# Reading a nanobody's interface with PocR

The target sequence, from the Pdu/cob regulatory protein PocR of Enterobacteriaceae: MTVKMKKALRYIDAHLSDDLRLEDVASHVYLSPYYFSKLFKKYQGIGFNAWVNRQRMVSARELLCHSGWSIASIARNLGFSQTSYFCKVFRQTYQITPQAYRQQINESSRPPSI

The starting nanobody: QLQLVESGGGLVQPGGSLRLSCEASGFIGGSETSYWYRQAPGKQRELVAFIREDGYKAYADSVKGRFTISRDNAKNTVYLQMNSLRPEDTAIYYCAKGLKDIESLELYWGKGTPVTVSS

A model of the two together, with the target as the first chain:
């Protein structure tokens, strides 16, 4: 993996809560958006937007498990402007709604607070 | 074994700032997430902020824009910079850690550091 790709991945992970655009990441690593898009898919195996959504879904489970935050607040923390779209992406990714997932965690483990 | 020690709490006036520190000792295996929680008198403990090992950060709506979580890996320390403090920020602040590679949902907790914001 090139030095530029490692820098790009670190930048993406640090900015998941932002309006993260491919062009911003490409600029950060001094590549054109077109070339960066092709390079990203070559090394990561999936496109930029799909990668970002996947990383946001990993964080979504962590927040559902360890916070009492509303689903809307979690969606905003993960850079989603619409809660309904966040719920759609989560359900497509994990085959369960965010609310149902949190209920399962609460039933199978001790409460997130001590 | 993992031990967490918070410091930097105290009495501060509204609008003031404090920097909390959480120093970890012992071995920490795998990928981890560090958390700051707080518990005001008579209230449930709530998540304030967290930082993942990969650098992702998240904040409760009530503190976003005022608090910043950060990490110094060389010192094995996690910080909470608290600016523009308000009386409603008064609480005992707790550092916690979870290990990503363990299936357990349990967190390791510090003893807490009190923060009082009053004139």
């Amino acid at each position: 993996m090139t030095v530029k790709m490692k820098k790009a991945l670190r930048y993406i992970d640090a900015h998941l809560s932002d309006d993260l655009r491919l062009e911003d990441v490409a600029s950060h690593v001094y590549l054109s958006p077109y070339y960066f898009s092709k390079l990203f898919k070559k090394y990561q195996g999936i496109g930029f937007n799909a990668w970002v959504n996947r990383q946001r879904m990993v964080s979504a489970r962590e927040l559902l498990c360890h916070s009492g935050w509303s689903i809307a607040s979690i969606a905003r923390n993960l850079g989603f402007s619409q809660t309904s779209y966040f719920c759609k992406v989560f359900r497509q990714t994990y085959q369960i709604t965010p609310q149902a997932y949190r209920q399962q965690i609460n039933e199978s483990s001790r409460p997130p607070s001590i | 074994q993992l031990q967490l020690v918070e410091s930097g709490g105290g009495l501060v006036q509204p609008g003031g700032s404090l920097r909390l520190s959480c120093e970890a000792s012992g071995f920490i295996g795998g990928s981890e997430t560090s958390y700051w929680y707080r518990q005001a008198p008579g209230k449930q403990r709530e998540l304030v902020a967290f930082i993942r090992e990969d650098g992702y950060k998240a904040y409760a709506d009530s503190v976003k824009g005022r608090f910043t979580i950060s990490r110094d890996n060389a010192k094995n320390t996690v910080y909470l910079q608290m600016n523009s403090l308000r009386p409603e920020d008064t609480a005992i602040y707790y550092c916690a850690k979870g290990l990503k590679d363990i299936e357990s949902l349990e967190l390791y907790w510090g003893k807490g550091t009190p923060v009082t914001v009053s004139s």

The site is largely helical. Target Glu62 takes hydrogen bonds from binder Thr33 and Tyr35 and a salt bridge from binder Arg52. The nanobody's CDR2 covers target Leu63, Trp69 and Asn77, its CDR3 meets target Cys65 and His66, and its framework reaches the loop bearing target Ser67 and Trp69.

Numbering runs sequentially along each chain, without an antibody scheme. Every replacement is in the binder, and each variant is compared with the parent, the best design so far. All structures and binding effects here come from computation, not from measurement.

## p.Tyr56Arg and p.Leu107Pro

What follows from p.Tyr56Arg in CDR2 together with p.Leu107Pro in CDR3? The variant is predicted to bind worse. In the parent, Tyr56 lies against target Leu16, Ser59 and Leu78 and hydrogen-bonds to the Asn77 backbone, while binder Leu107 meets target His66. The variant cannot be placed reliably on the target, and neither replacement can be blamed alone.

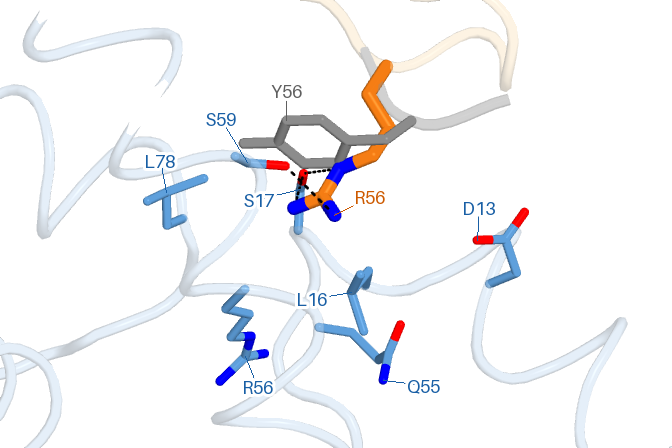
The p.Tyr56Arg site, with the old side chain gray, the new one orange, and target residues including Leu16, Ser59 and Leu78 blue. The close-ups each come from a single predicted structure, whose polar contacts are dashed; only those that persist from model to model count as bonds in the text.

## p.Gly55His

Does adding a side chain to CDR2 with p.Gly55His matter? This variant is superior by the score and becomes the parent. Glycine and histidine both merely graze target Asp13 and Ala14, so the contacts leave the gain unexplained.

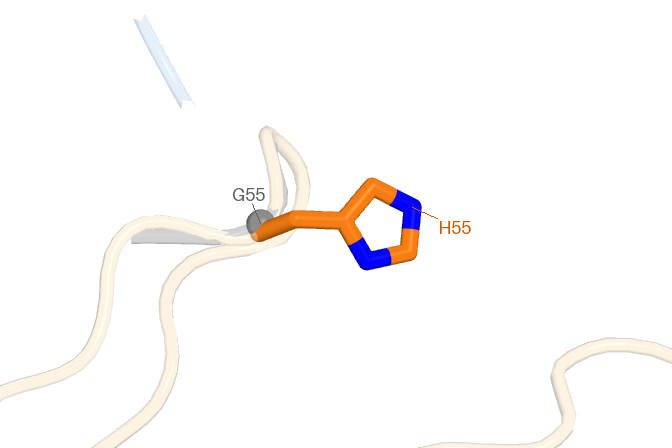
The p.Gly55His site, with no target residue near enough to draw.

## p.Arg52Lys and p.Tyr59Ala

How does CDR2 take p.Arg52Lys with p.Tyr59Ala? The pair makes a poorer predicted binder. Lysine keeps the salt bridge to target Glu62 but loses arginine's packing on Val58. Binder Ala59 only brushes target Trp69 and Asn77, without tyrosine's backbone hydrogen bond to the latter. Either loss could matter.

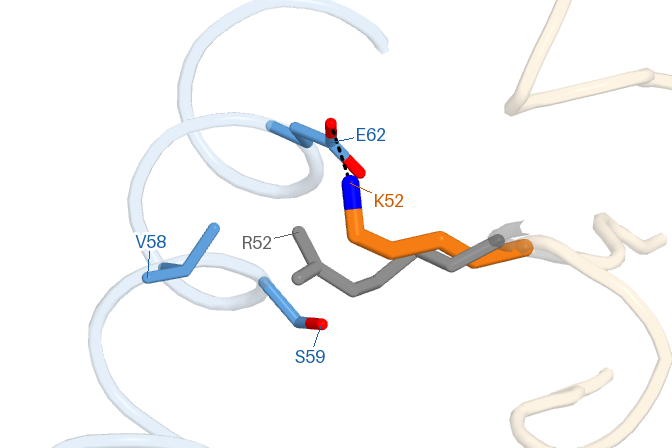
The p.Arg52Lys replacement beside target Val58, Ser59 and Glu62.

## p.Ala58Phe

What does p.Ala58Phe do in CDR2? Predicted binding is far worse. Alanine's methyl group nestles among target Leu63, Trp69 and Asn77, whereas the variant yields no trustworthy pose. The ring probably needs more room than this spot offers.

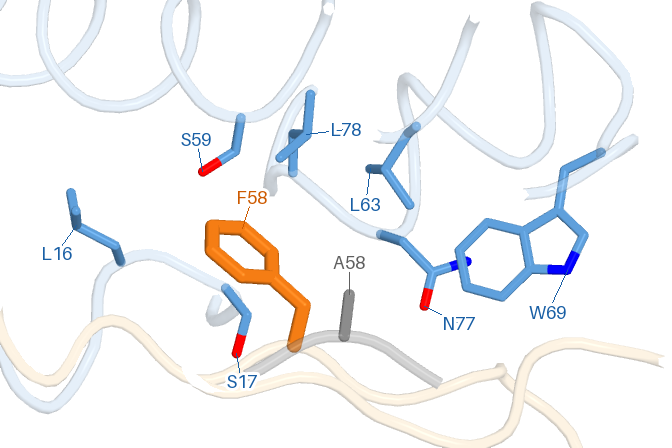
The p.Ala58Phe replacement among target residues including Leu63, Trp69 and Asn77.

## p.Arg52Tyr

What if p.Arg52Tyr trades a CDR2 charge for a ring? The variant is inferior by the score. Tyrosine still rests on target Val58 but cannot form the salt bridge to Glu62. New packing between binder Phe50 and target Ser59 apparently fails to compensate.

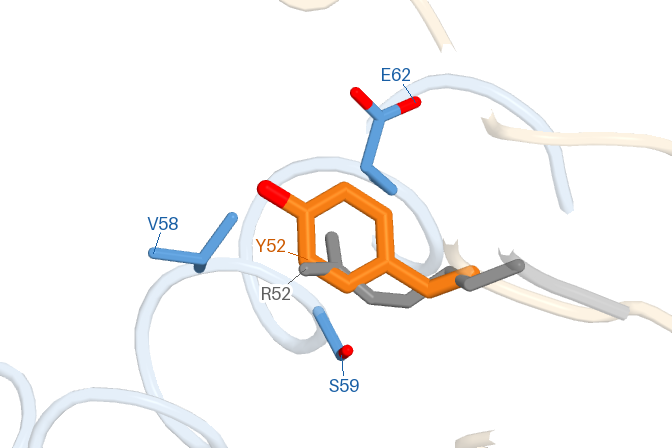
The p.Arg52Tyr replacement with target Val58, Ser59 and Glu62.

## p.Ser34Asn and p.Asp54Thr

Where do p.Ser34Asn in CDR1 and p.Asp54Thr in CDR2 lead? They give a better predicted binder, and both are carried forward. Position 34 makes no lasting target contact either way. Neither does Asp54 in the parent, but Thr54 packs against target Asp13 and hydrogen-bonds to it. A neutral hydroxyl plausibly suits that acid better than another negative charge, though the two replacements' effects cannot be separated.

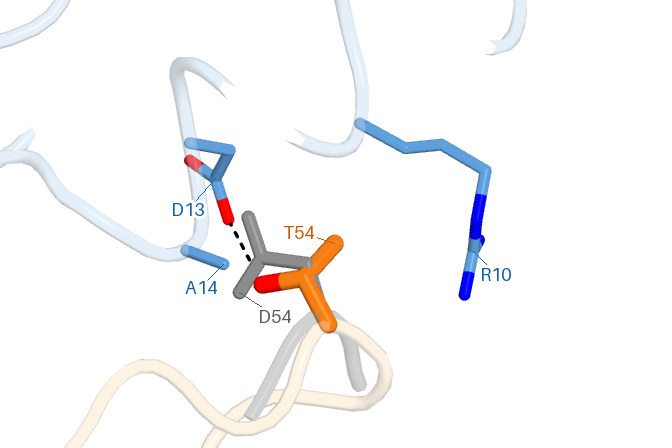
The p.Asp54Thr replacement near target Arg10, Asp13 and Ala14, with the old binder laid onto the new pose.

## p.Leu105Thr

How does CDR3 respond to the smaller, polar side chain of p.Leu105Thr? Predicted binding is about the same, so the parent stays. Leucine touches target Cys65 and Pro111, and threonine keeps only Cys65, suggesting that the proline contact is dispensable.

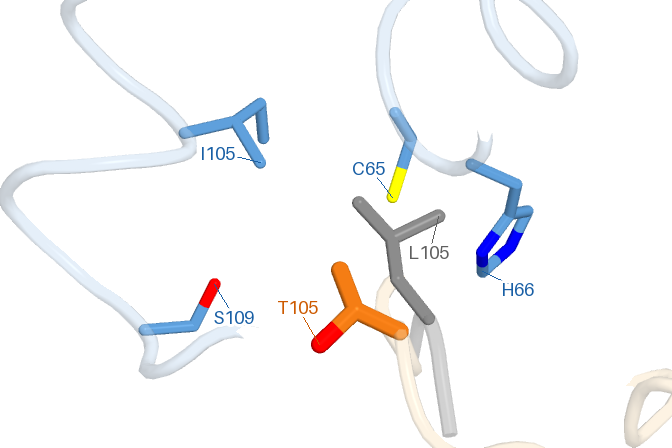
The p.Leu105Thr replacement near target Cys65, His66, Ile105 and Ser109, with the old binder overlaid.

## p.Lys100Gly

What comes of removing a CDR3 side chain with p.Lys100Gly? By the score, little changes. Lysine only skims target Asp13, Gln55 and Val58, so there seems little to lose. Glycine makes no stable contact, while binder His55 gains packing on target Ala14.

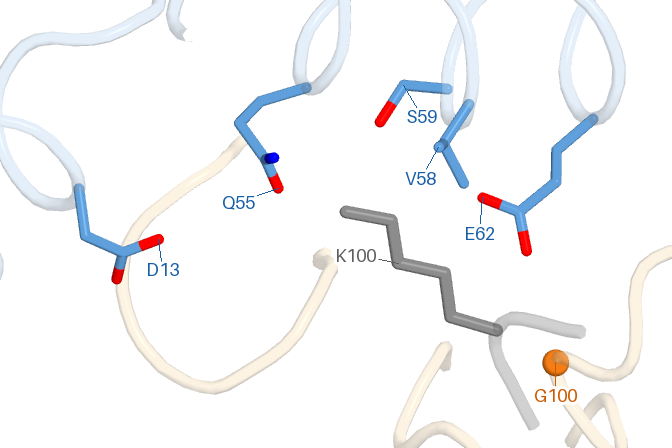
The p.Lys100Gly replacement with target residues including Asp13, Gln55 and Val58.

## p.Tyr59Phe

And if p.Tyr59Phe removes a hydroxyl from CDR2? The variant is predicted to bind about as well as the parent. Both residues hydrogen-bond to target Asn77 through their own backbone, so the hydroxyl appears unnecessary.

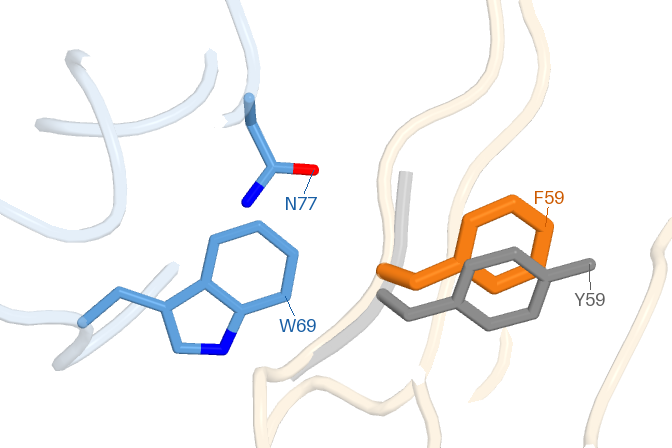
The p.Tyr59Phe replacement beside target Trp69 and Asn77.

## p.Ile102Thr

Does p.Ile102Thr in CDR3 shift the balance? Variant and parent are roughly level by the score. Isoleucine's packing on target Arg61 goes, and threonine finds no steady partner. Binder His55 picks up target Ala14, perhaps offsetting a small loss.

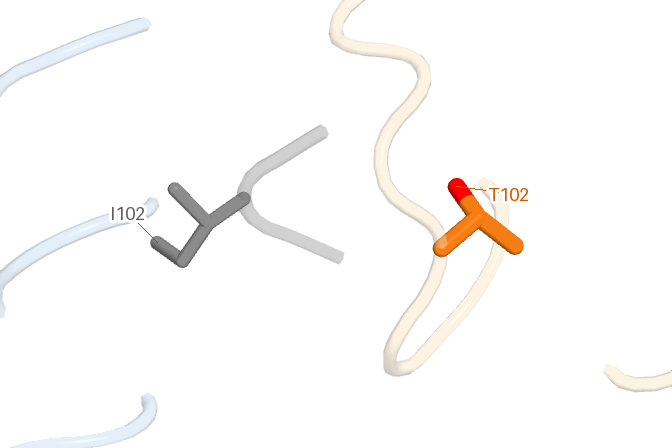
The p.Ile102Thr site, with the old binder overlaid and no target residue close enough to draw.

## p.Arg52Tyr alongside Asn34 and Thr54

How does p.Arg52Tyr fare in the current parent? It is again predicted to bind worse. Here arginine forms salt bridges with target Asp13 and Glu62 and a hydrogen bond with Ser59, while tyrosine only leans on Val58. This acidic neighborhood seems to favor a positive charge.

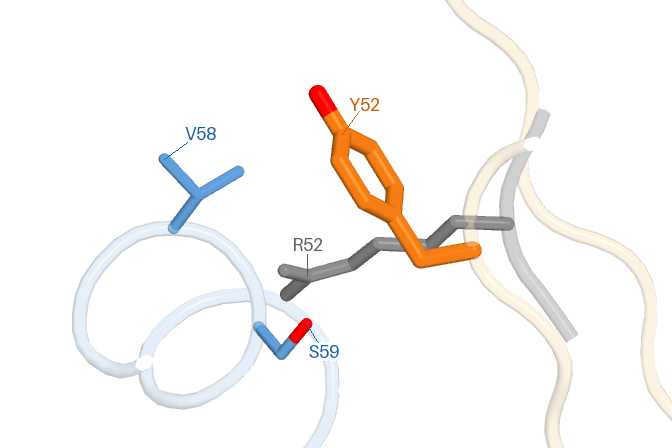
The p.Arg52Tyr replacement near target Val58 and Ser59, with the old binder overlaid.

## p.Phe50Asn

What happens when p.Phe50Asn swaps a CDR2 ring for a small amide? The result is superior by the score and becomes the parent. Phenylalanine packs against target Leu63, whereas asparagine hardly reaches Glu62 and Leu63. However, binder Tyr56 gains packing and a hydrogen bond with target Asp13, so the benefit may come indirectly, from CDR2 settling differently.

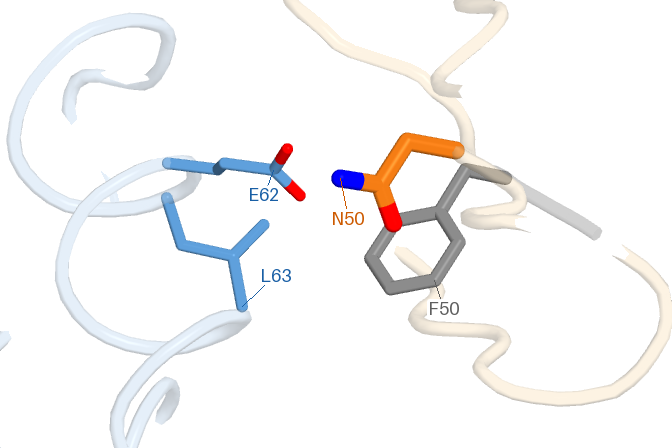
The p.Phe50Asn replacement beside target Glu62 and Leu63.

## p.Ala58Met

What about a flexible side chain in CDR2, through p.Ala58Met? This is a far poorer predicted binder. Methionine keeps alanine's contacts with target Leu63, Trp69 and Asn77 and adds Ser59, but binder Tyr56 loses its hold on target Asp13. As with phenylalanine, crowding is the likely cause.

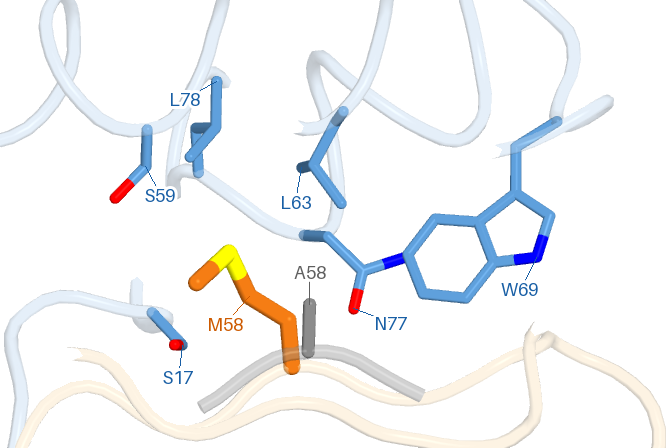
The p.Ala58Met replacement among target residues including Ser59, Leu63, Trp69 and Asn77.

## p.Tyr59Asn

How does p.Tyr59Asn in CDR2 compare? It is far inferior by the score. The backbone hydrogen bond to target Asn77 survives, yet binder Arg52 loses target Val58 and Ser59, and binder His55 loses target Asp13. Since phenylalanine is tolerated and the alanine-containing pair is not, an aromatic ring here may help support CDR2.

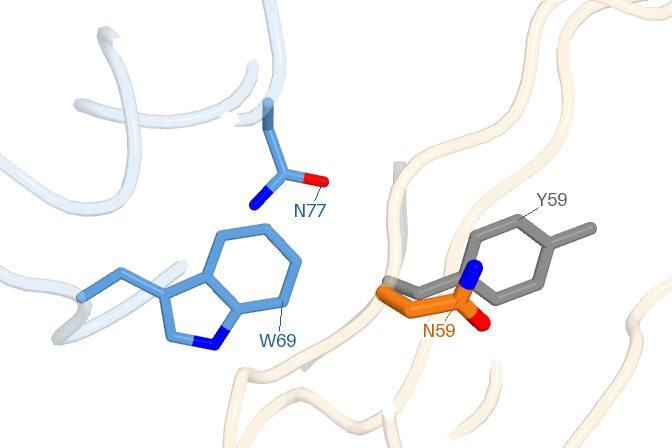
The p.Tyr59Asn replacement beside target Trp69 and Asn77.

## p.Glu103Trp

What is the effect of p.Glu103Trp in CDR3? Predicted binding hardly moves. Glutamate's salt bridge to target Arg61 disappears and tryptophan makes no persistent contact, which suggests that this bridge contributes little.

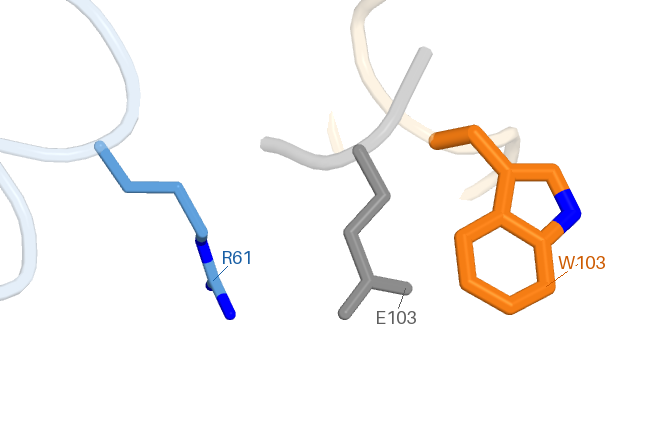
The p.Glu103Trp replacement near target Arg61.

## p.Leu105Asn

Does an amide in CDR3, from p.Leu105Asn, make a difference? The variant is a comparable predicted binder. Leucine here touches target Cys65 and Ile105, and asparagine retains Cys65 alone. As with threonine, that seems sufficient.

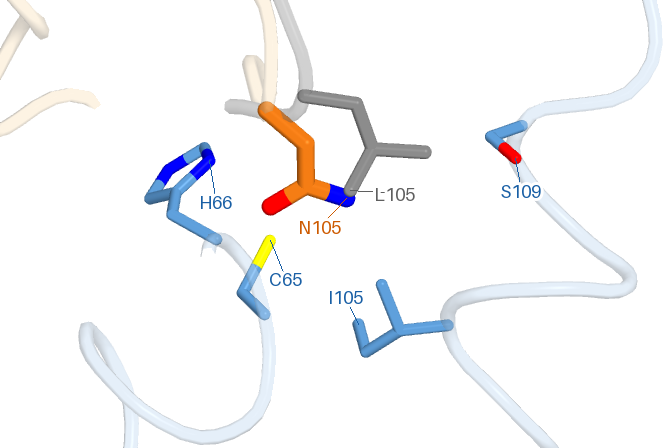
The p.Leu105Asn replacement with target Cys65, His66, Ile105 and Ser109.

## p.Thr33Ile

How does CDR1 take p.Thr33Ile? The variant is predicted to bind worse. Isoleucine still packs against target Glu62 but lacks the hydroxyl that bonds to it, a plausible cause even though binder Asn50 now bonds to that glutamate. Binder Tyr56 also exchanges target Asp13 for Ser59 and Leu78.

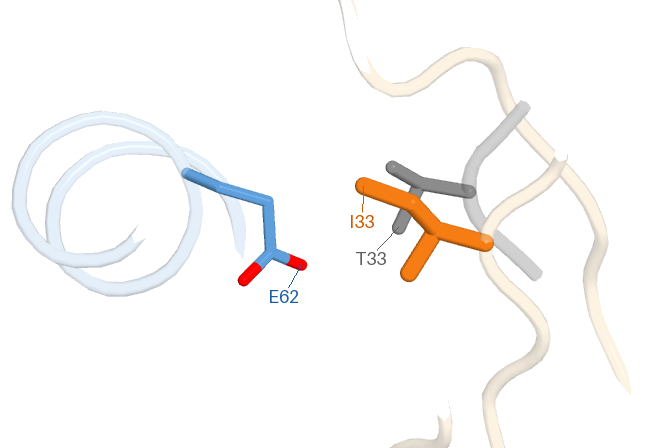
The p.Thr33Ile replacement beside target Glu62.

## p.Ile102Tyr and p.Leu105Phe

What do the rings of p.Ile102Tyr and p.Leu105Phe bring to CDR3? Together they are inferior by the score. Binder position 102 keeps target Val58 but loses Glu62, while binder position 105 keeps target Cys65 and trades target Ile105 for Ser109. The added bulk may fit poorly at either position or both.

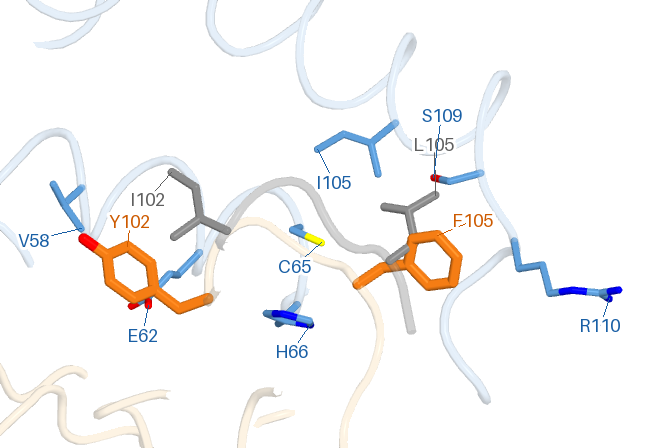
The p.Ile102Tyr and p.Leu105Phe replacements with target residues including Val58, Glu62, Cys65 and Ser109.

## p.His55Gly

What if p.His55Gly returns this CDR2 position to glycine? The variant is predicted to bind better and is kept. Histidine's packing on target Asp13 gives way to a faint touch on Ala14, and binder Thr54 now packs on target Asp13. Binder Tyr56 trades its hydrogen bond to target Asp13 for one to the Asn77 backbone and gains packing on Ser17, while binder Arg52 loses target Val58 and Ser59. Because the opposite replacement helps in the starting design, the preference here probably depends on neighboring residues.

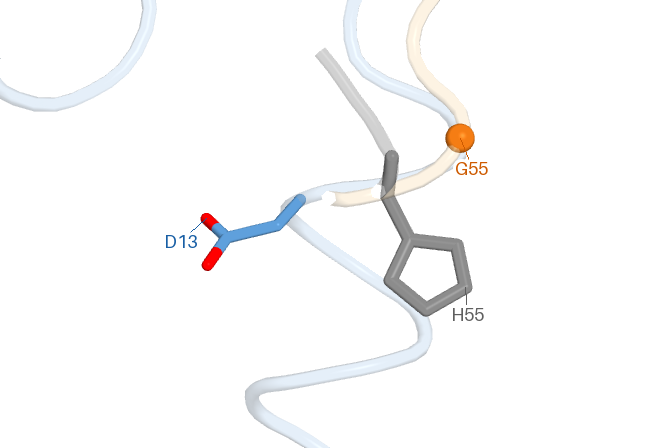
The p.His55Gly replacement beside target Asp13.

## What PocR wants from a binder

The best design overall carries p.Ser34Asn, p.Phe50Asn and p.Asp54Thr. Its interface is confidently modelled, and it is predicted to bind far better than the start.

Its sequence: QLQLVESGGGLVQPGGSLRLSCEASGFIGGSETNYWYRQAPGKQRELVANIRETGYKAYADSVKGRFTISRDNAKNTVYLQMNSLRPEDTAIYYCAKGLKDIESLELYWGKGTPVTVSS

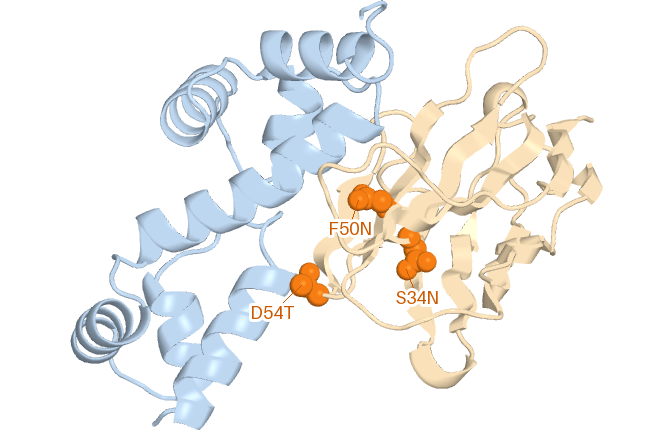
The final complex, with the target pale blue, the binder pale orange, and side chains that differ from the start as orange spheres.

The predictions favor polar partners for target Glu62: a hydroxyl at binder position 33 and arginine at 52. Elsewhere in CDR2 they favor a small alanine at 58, an aromatic ring at 59, and asparagine over phenylalanine at 50. Near target Asp13 they favor binder Thr54, tested only together with Asn34, and in that final setting Gly55.

Binder Tyr56 covers target Leu16 and Leu78, and binder Leu107 meets target His66, though their separate worth is unknown. Binder Tyr35, Tyr37, Leu47, Ala60 and Asp61 also engage the target but are never varied. In CDR3, positions 100, 102, 103 and 105 tolerate the single replacements tried, without predicted gain.

The predictions argue against bulk at binder position 58, losing the ring at 59, removing Glu62's partners at 33 or 52, and pairing either Arg56 with Pro107 or Tyr102 with Phe105.